Designing a minibinder against an archaeal MoaD/ThiS family protein

The surface covered by the binder was a patch of short strands and neighbouring loops on a MoaD/ThiS family protein from an uncultured archaeon. It mixed hydrophobic side chains with polar and positively charged ones.

Target sequence: MERNGTRETGRPGRPDIRLDGRKTAVVGRPGSVRELLALLKISPQEALVRVDGKIRPDGFGLAGAKKVEIIRVVFGG

Starting binder, 87 residues: SKEQKRRIKRFFEPYIEDAKDIVEDSKKKGLSKEEALQKIINHVIETSPGVIANLFSPPPREYILEKAKRAIYEFFPDLVEEEMKKQ

Backbone model:
Amino acid sequence: MERNGTRETGRPGRPDIRLDGRKTAVVGRPGSVRELLALLKISPQEALVRVDGKIRPDGFGLAGAKKVEIIRVVFGG
Amino acid sequence: SKEQKRRIKRFFEPYIEDAKDIVEDSKKKGLSKEEALQKIINHVIETSPGVIANLFSPPPREYILEKAKRAIYEFFPDLVEEEMKKQ
């Protein structure tokens, strides 16, 4: 009869992840900014990551994040 | 060093929204323009240490702080001033 607690095993939906403004599919659920960048093979020395409107350090956890924007900061030519 | 200036500008552009939020919060707390700027600089350094090390080479921390402050004034001269005046 009761169905509550098990609804939460469906977990919050995946965040909307964008790379330089384009929606990007990511396999798995990275737990942190650093893990996300590693999955995309992007060095943390080359990118900033905004989570829910604010730029966060690479150790920042992504649990519950709704929107993640990866902004590559290309240096040189 | 036009190329270096372009790199610095591109680095700070994504922080404009964060900077506006920091200034707004600073106004609520009664902080000065200089205190708000310092909070912006601290935020940038704390959230991008690898990028900063690439961009500025490994100088002492105080040098990085001064370079970042100078860059904000050069490329976004009215950012803090205009946000402090809003409403």
């Amino acid at each position: 009869m009761e169905r509550n607690g098990t609804r939460e095993t469906g977990r919050p939906g995946r965040p909307d992840i964008r790379l330089d403004g384009r929606k990007t599919a990511v396999v798995g659920r990275p737990g942190s900014v650093r893990e996300l960048l590693a999955l995309l093979k992007i060095s943390p020395q080359e990118a900033l990551v905004r989570v829910d409107g604010k730029i966060r350090p690479d150790g920042f956890g992504l649990a519950g994040a709704k929107k993640v924007e990866i902004i590559r900061v290309v240096f040189g030519g | 060093s036009k190329e270096q200036k372009r790199r610095i500008k591109r680095f700070f552009e994504p922080y404009i929204e964060d900077a506006k939020d920091i200034v707004e919060d600073s106004k609520k707390k009664g902080l000065s323009k200089e205190e708000a700027l310092q909070k912006i600089i601290n935020h940038v350094i704390e959230t991008s240490p690898g990028v900063i090390a690439n961009l500025f080479s490994p100088p002492p921390r105080e040098y990085i702080l001064e370079k970042a402050k100078r860059a904000i004034y050069e490329f976004f001269p009215d950012l803090v001033e205009e946000e402090m005046k809003k409403q």

All structures and effects on binding described here were computed, and none was measured. Each design was made from the best one so far, called the template, and compared with it.

At the start, the binder's first helix lay across the target's strands. Its Phe11, Pro14 and Tyr15 gathered around target Leu48, while its Asp18 met target Lys54 and Ile55. From the second helix, His43 and Thr47 reached the target loop running from Lys54 to Arg56. The binder's Arg7, Val51 and Leu55 shared target Phe75.

The D18E variant was predicted to perform worse than the template. Like aspartate, glutamate rested against target Lys54 and Ile55 and hydrogen-bonded to the Ile55 backbone, and binder Thr47 even gained a contact with target Pro57. The contacts therefore did not explain the decline, although a longer, more flexible side chain may pay more to hold the same hydrogen bond.

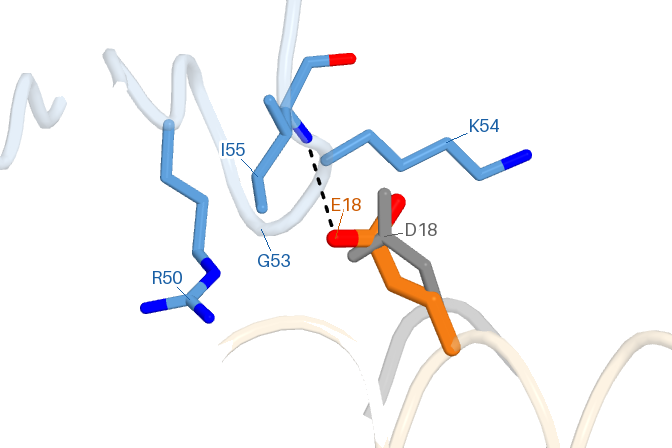
D18E near target Arg50, Gly53, Lys54 and Ile55, with the old side chain in gray, the new one in orange and target residues in blue. The close-ups each come from a single predicted structure, whose polar contacts are dashed; the text follows the consensus of the predictions, so the two can differ.

For N54D, the model expected binding to rise, and this design became the template. In the binder's third helix, Asn54 had only grazed target Gln45 and Phe75, and aspartate grazed Gln45 alone. The substitution added a negative charge with little change in shape, but no new contact accounted for the gain.

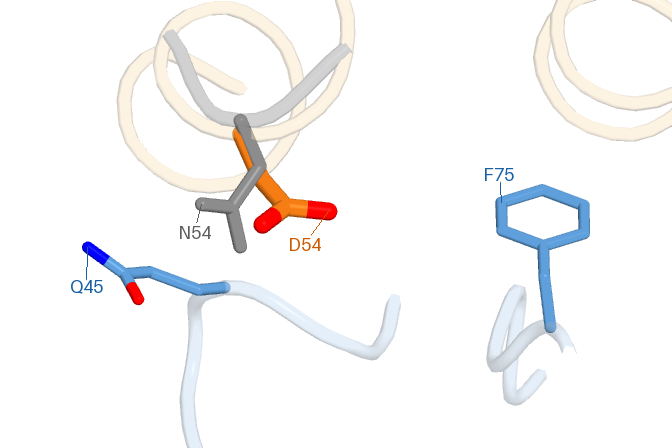
N54D beside target Gln45 and Phe75.

G50Q was computed to be strongly unfavorable for binding. Binder Gly50, also in the third helix, had lightly brushed target Pro44 and Gln45. Glutamine pressed against Gln45 and hydrogen-bonded to it, yet the design suffered. Glycine probably let the helix approach this loop closely, and a new hydrogen bond may not have repaid the crowding.

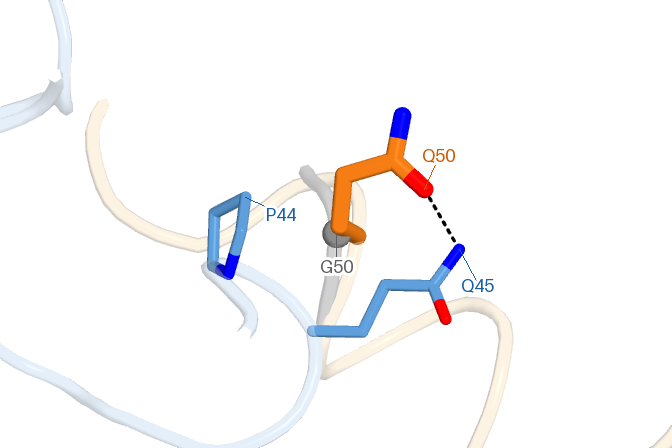
G50Q beside target Pro44 and Gln45.

The binder bearing F11Y was predicted to stick to the target far less well than the template. Phe11 had rested on target Leu48, whereas tyrosine lay against target Val73 and Phe75, and binder Val51 picked up a Leu48 contact. A hydroxyl is costly to bury without a partner, which may be why the ring settled differently in this hydrophobic patch.

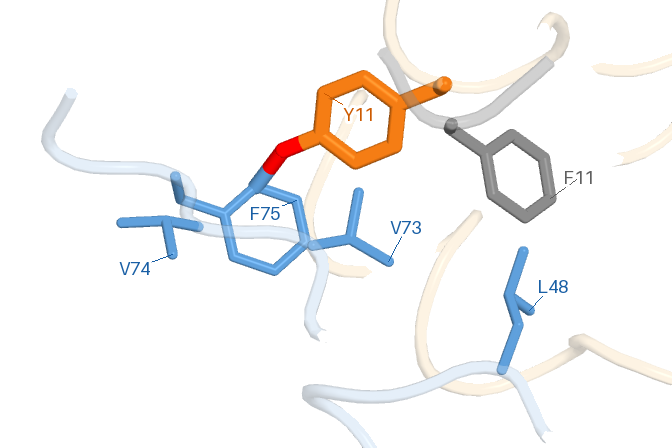
F11Y among target Leu48, Val73, Val74 and Phe75.

Against the target, the E46Q variant performed worse than the template in the prediction. Both side chains, on the binder's second helix, only skimmed target Pro57. The contacts offered no explanation, though losing a negative charge could matter near a target loop carrying Lys54 and Arg56.

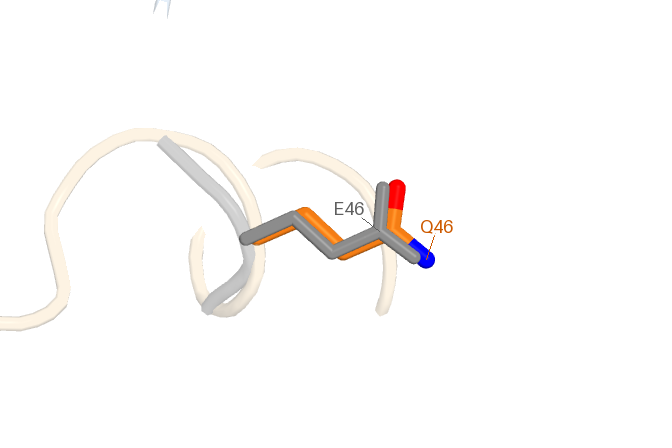
E46Q, with no target residue close enough to be drawn.

With R10A, binding was expected to fall. Binder Arg10 had made glancing contact with target Val73, Val74 and Phe75, and alanine kept only a faint touch on Val73. The long arginine side chain may have provided useful cover at the edge of this hydrophobic stretch.

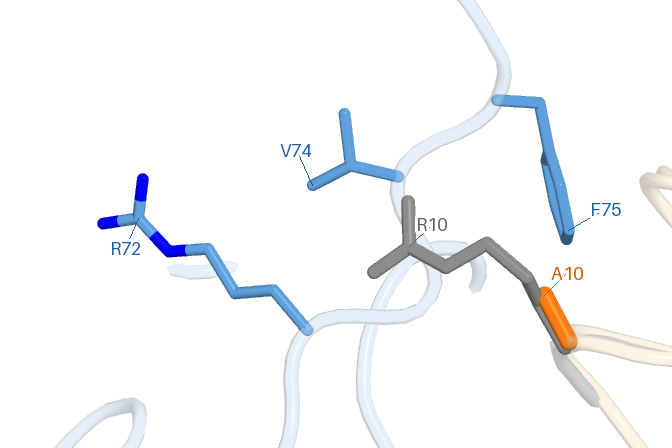
R10A near target Arg72, Val74 and Phe75.

R10L/F11R/E17R was predicted to be highly unfavorable, and the binder could no longer be placed reliably on the target. In the template, its Arg10 had skirted target Val73 to Phe75, its Phe11 had covered target Leu48, and its Glu17 had no consistent contact. Putting a charge where the phenyl ring had been was a plausible cause, but the three substitutions could not be separated.

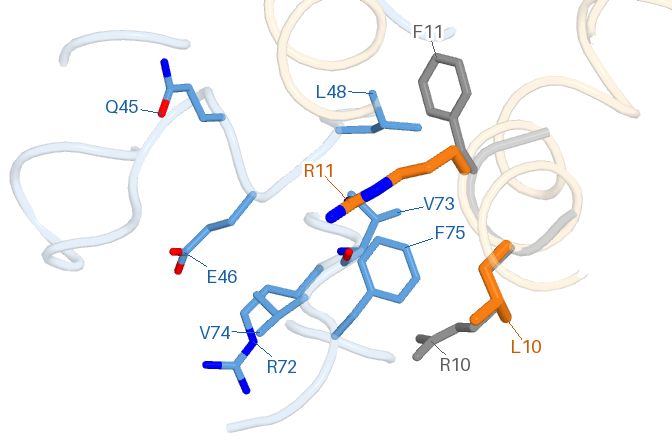
R10L and F11R, laid onto the earlier design's pose, near target Leu48, Val73, Val74 and Phe75.

In the model, the binder carrying F11A held the target much more weakly than the template did. Alanine scarcely reached target Leu48. Farther away, binder Asp18 lost its packing against target Ile55, and binder His43 lost its packing against target Lys54. The large ring thus seemed to help seat the wider interface as well as fill its own site.

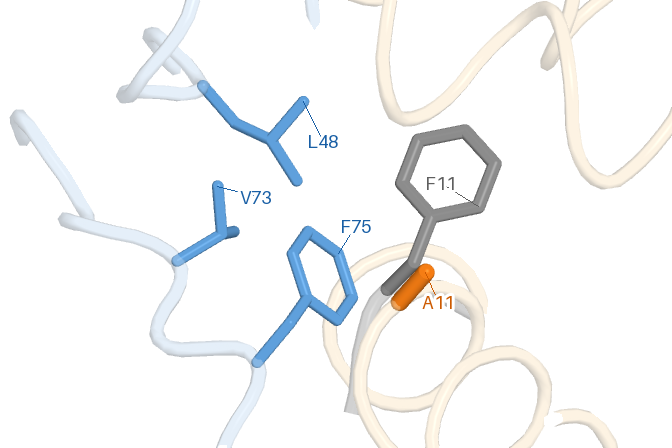
F11A near target Leu48, Val73 and Phe75.

The F11M variant was predicted to fare worse than the template. Methionine leaned on target Phe75 instead of Leu48, and binder Val51 again gained a Leu48 contact. The loss was smaller than with alanine or tyrosine, suggesting that nonpolar bulk did part of the job but that phenylalanine's flat, rigid ring fitted best.

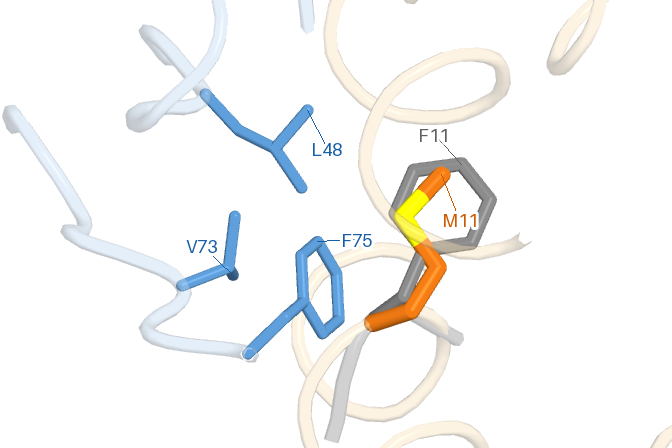
F11M near target Leu48, Val73 and Phe75.

For F11S/Y15F/D18E, the model expected binding to drop sharply, and it found no dependable arrangement for the complex. These substitutions altered the binder's Phe11 and Tyr15, both on target Leu48, along with Asp18 at target Ile55. The earlier results made the small, polar serine a likely culprit, and D18E had already been unfavorable alone, but each one's share was unknown.

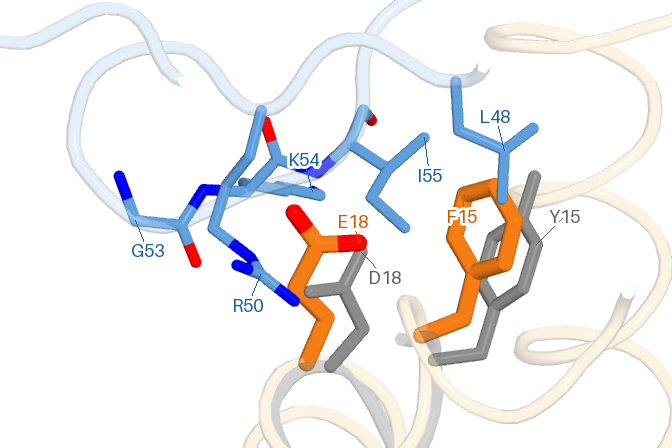
Y15F and D18E, laid onto the earlier design's pose, near target Leu48, Arg50, Lys54 and Ile55.

Y63H was computed to favor binding, and it joined N54D in the template. Neither tyrosine nor histidine at this binder loop position kept any regular contact with the target, though binder Val51 gained a contact with target Phe75. The effect was presumably indirect, perhaps through the way the loop positioned the third helix.

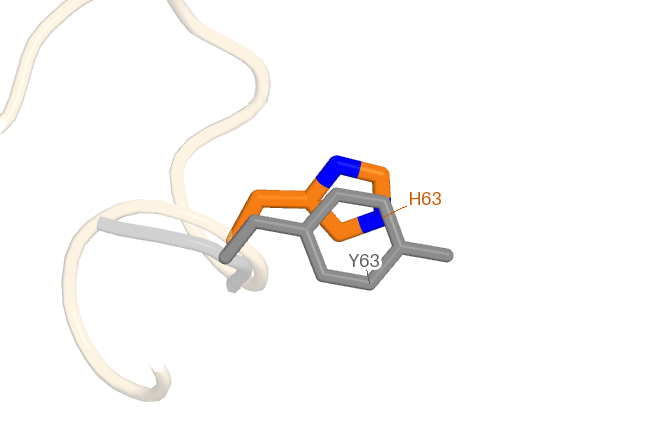
Y63H, with no target residue close enough to be drawn.

The binder bearing D54N was expected to stick about as well as the template, which stayed unchanged. The restored asparagine hydrogen-bonded to the backbone of target Gln45, a residue aspartate had only brushed. Meanwhile binder Phe11 lost a contact it had in this template with target Phe75. Aspartate's earlier advantage was not evident with His63 in the binder, so it may have depended on context.

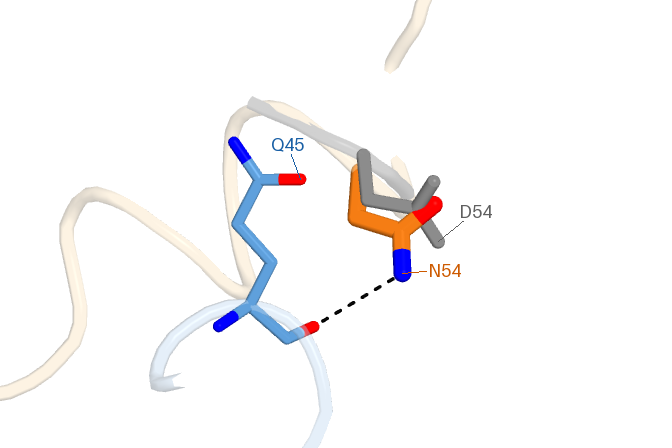
D54N beside target Gln45.

The M84F variant performed below the template in the calculation. This position in the binder's fourth helix made no lasting target contact with either side chain, but binder Asp18 lost its packing against target Ile55. A bulkier ring might have shifted the helices, though the contacts did not show how.

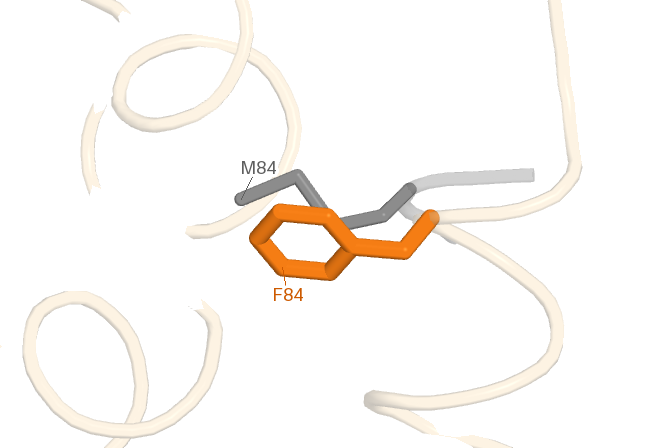
M84F, with no target residue close enough to be drawn.

For A53Q/D54N/P58S, the model expected binding to improve, and all three substitutions entered the template. Binder Gln53 lightly touched target Gln45, where alanine had made no steady contact. Binder Asn54 now both nestled against Gln45 and hydrogen-bonded to its backbone, while loop position 58 stayed clear of the target.

Elsewhere, binder Arg10 settled onto target Val73, binder Arg7 and Phe11 let go of target Phe75, and binder Val51 left target Gln45. Since D54N alone had been neutral, the gain probably required at least one of its companions, but neither was tested separately.

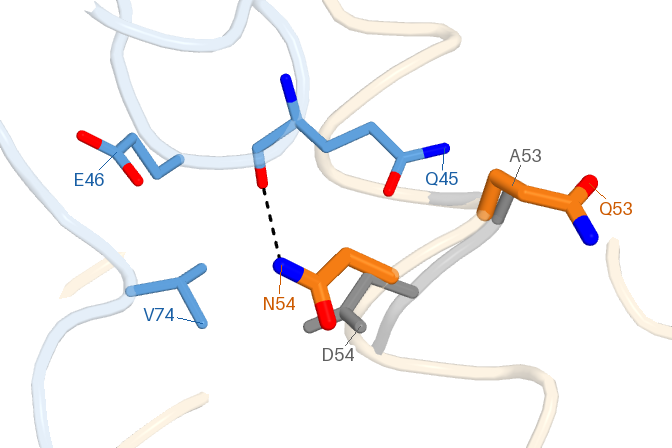
A53Q and D54N near target Gln45, Glu46 and Val74.

L55D was predicted to be very unfavorable, leaving the binder without a trustworthy position on the target. In this template, binder Leu55 had lain against target Val74. Aspartate is shorter and charged, and stripping water from it beside a valine would probably bring no compensating interaction.

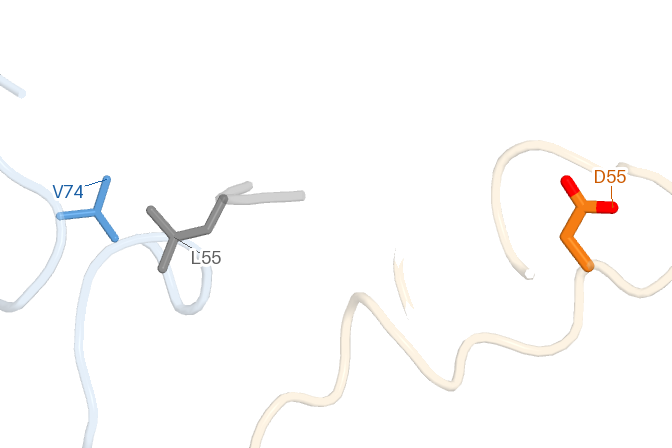
L55D, laid onto the earlier design's pose, beside target Val74.

With L55M, the binder was predicted to stick as well as the template, and leucine was retained. Methionine preserved the contact with target Val74. Together with the aspartate result, this suggested that the site needed a sizeable hydrophobic side chain but allowed some freedom of shape.

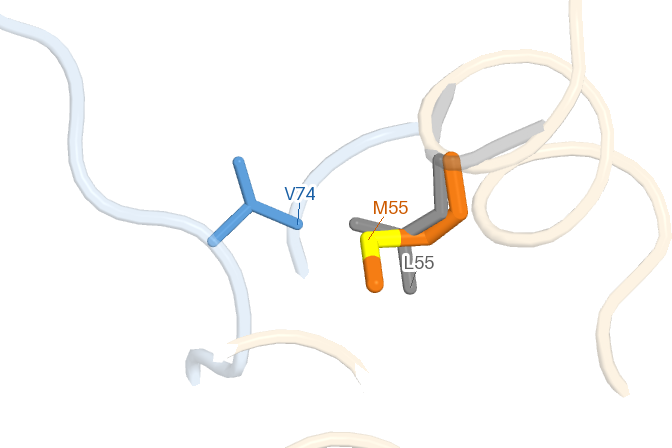
L55M beside target Val74.

The D18L/V51L/L55N variant was computed to perform far worse than the template, and its placement on the target was uncertain. Leucine at binder position 18 could not make aspartate's hydrogen bond to target Ile55. The design also enlarged binder Val51, which had sat on target Val73, and put a polar group where binder Leu55 had met target Val74. Any of these could have contributed.

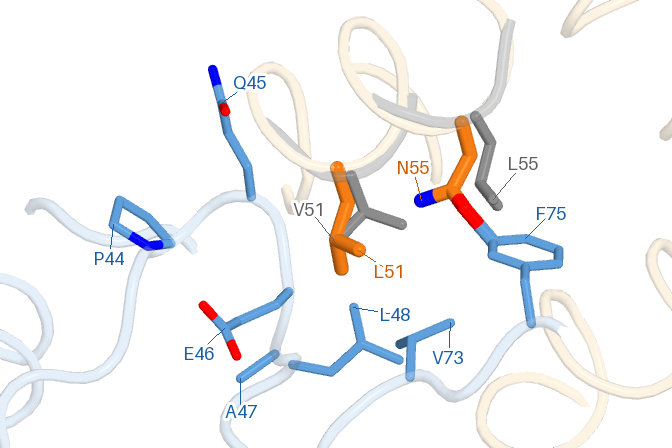
V51L and L55N near target Gln45, Leu48, Val73 and Phe75.

For Y15F, the model expected binding to hold, and the template kept its tyrosine. Phenylalanine lay against target Leu48 and Ile55 just as tyrosine had, and binder Val51 regained its contact with target Gln45. The ring appeared to do the work here, with the hydroxyl adding little.

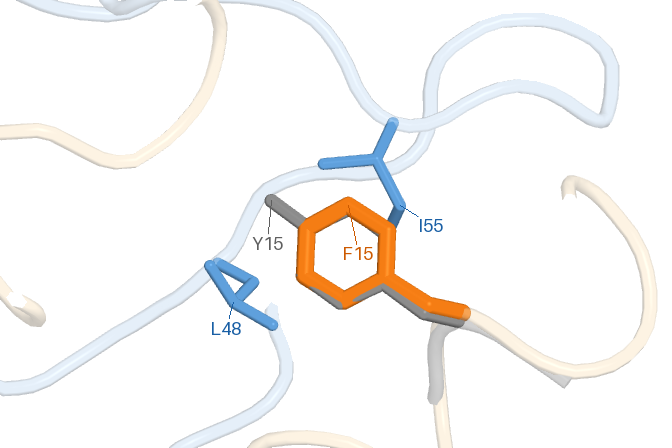
Y15F beside target Leu48 and Ile55.

The best design overall carried A53Q/P58S/Y63H relative to the start, with position 54 back at asparagine. It was predicted to bind far better than the starting binder, and its interface was modelled with confidence.

Final binder: SKEQKRRIKRFFEPYIEDAKDIVEDSKKKGLSKEEALQKIINHVIETSPGVIQNLFSSPPREHILEKAKRAIYEFFPDLVEEEMKKQ

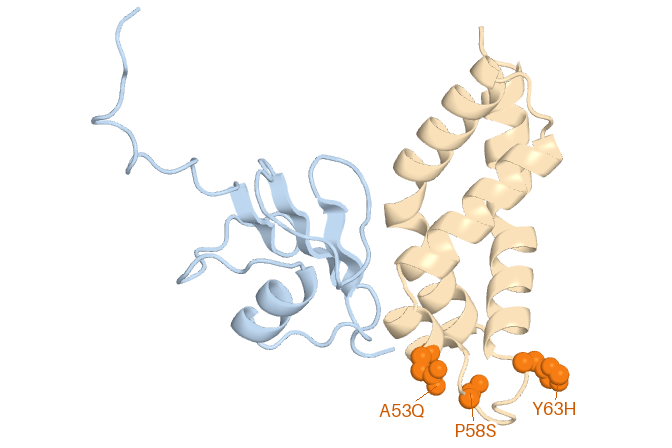
The whole final complex, with the target in pale blue, the binder in pale orange and side chains that differ from the start as orange spheres.

The predictions favored a binder that covered target Leu48 with nonpolar surface. Phenylalanine was the best residue tried at binder position 11, while either tyrosine or phenylalanine served at 15, bridging to target Ile55. Binder Pro14, never varied, added contacts with target Leu48 and Ile71 and a backbone hydrogen bond with target Arg50. At the target's Lys54 to Arg56 loop, the short binder Asp18 was preferred for bonding to the Ile55 backbone, with the untested His43 and Thr47 alongside and an acidic Glu46 nearby.

Target Val73 was covered by binder Arg10 and Val51, and target Val74 suited leucine or methionine at binder position 55. Near target Gln45, the predictions favored glycine over glutamine at binder position 50, and the best design paired Gln53 with Asn54, along with Ser58 and His63 away from the interface. They argued against shrinking Phe11 or giving it a hydroxyl, trimming Arg10, lengthening Asp18, neutralizing Glu46, putting a charge at 55 or a phenylalanine at 84.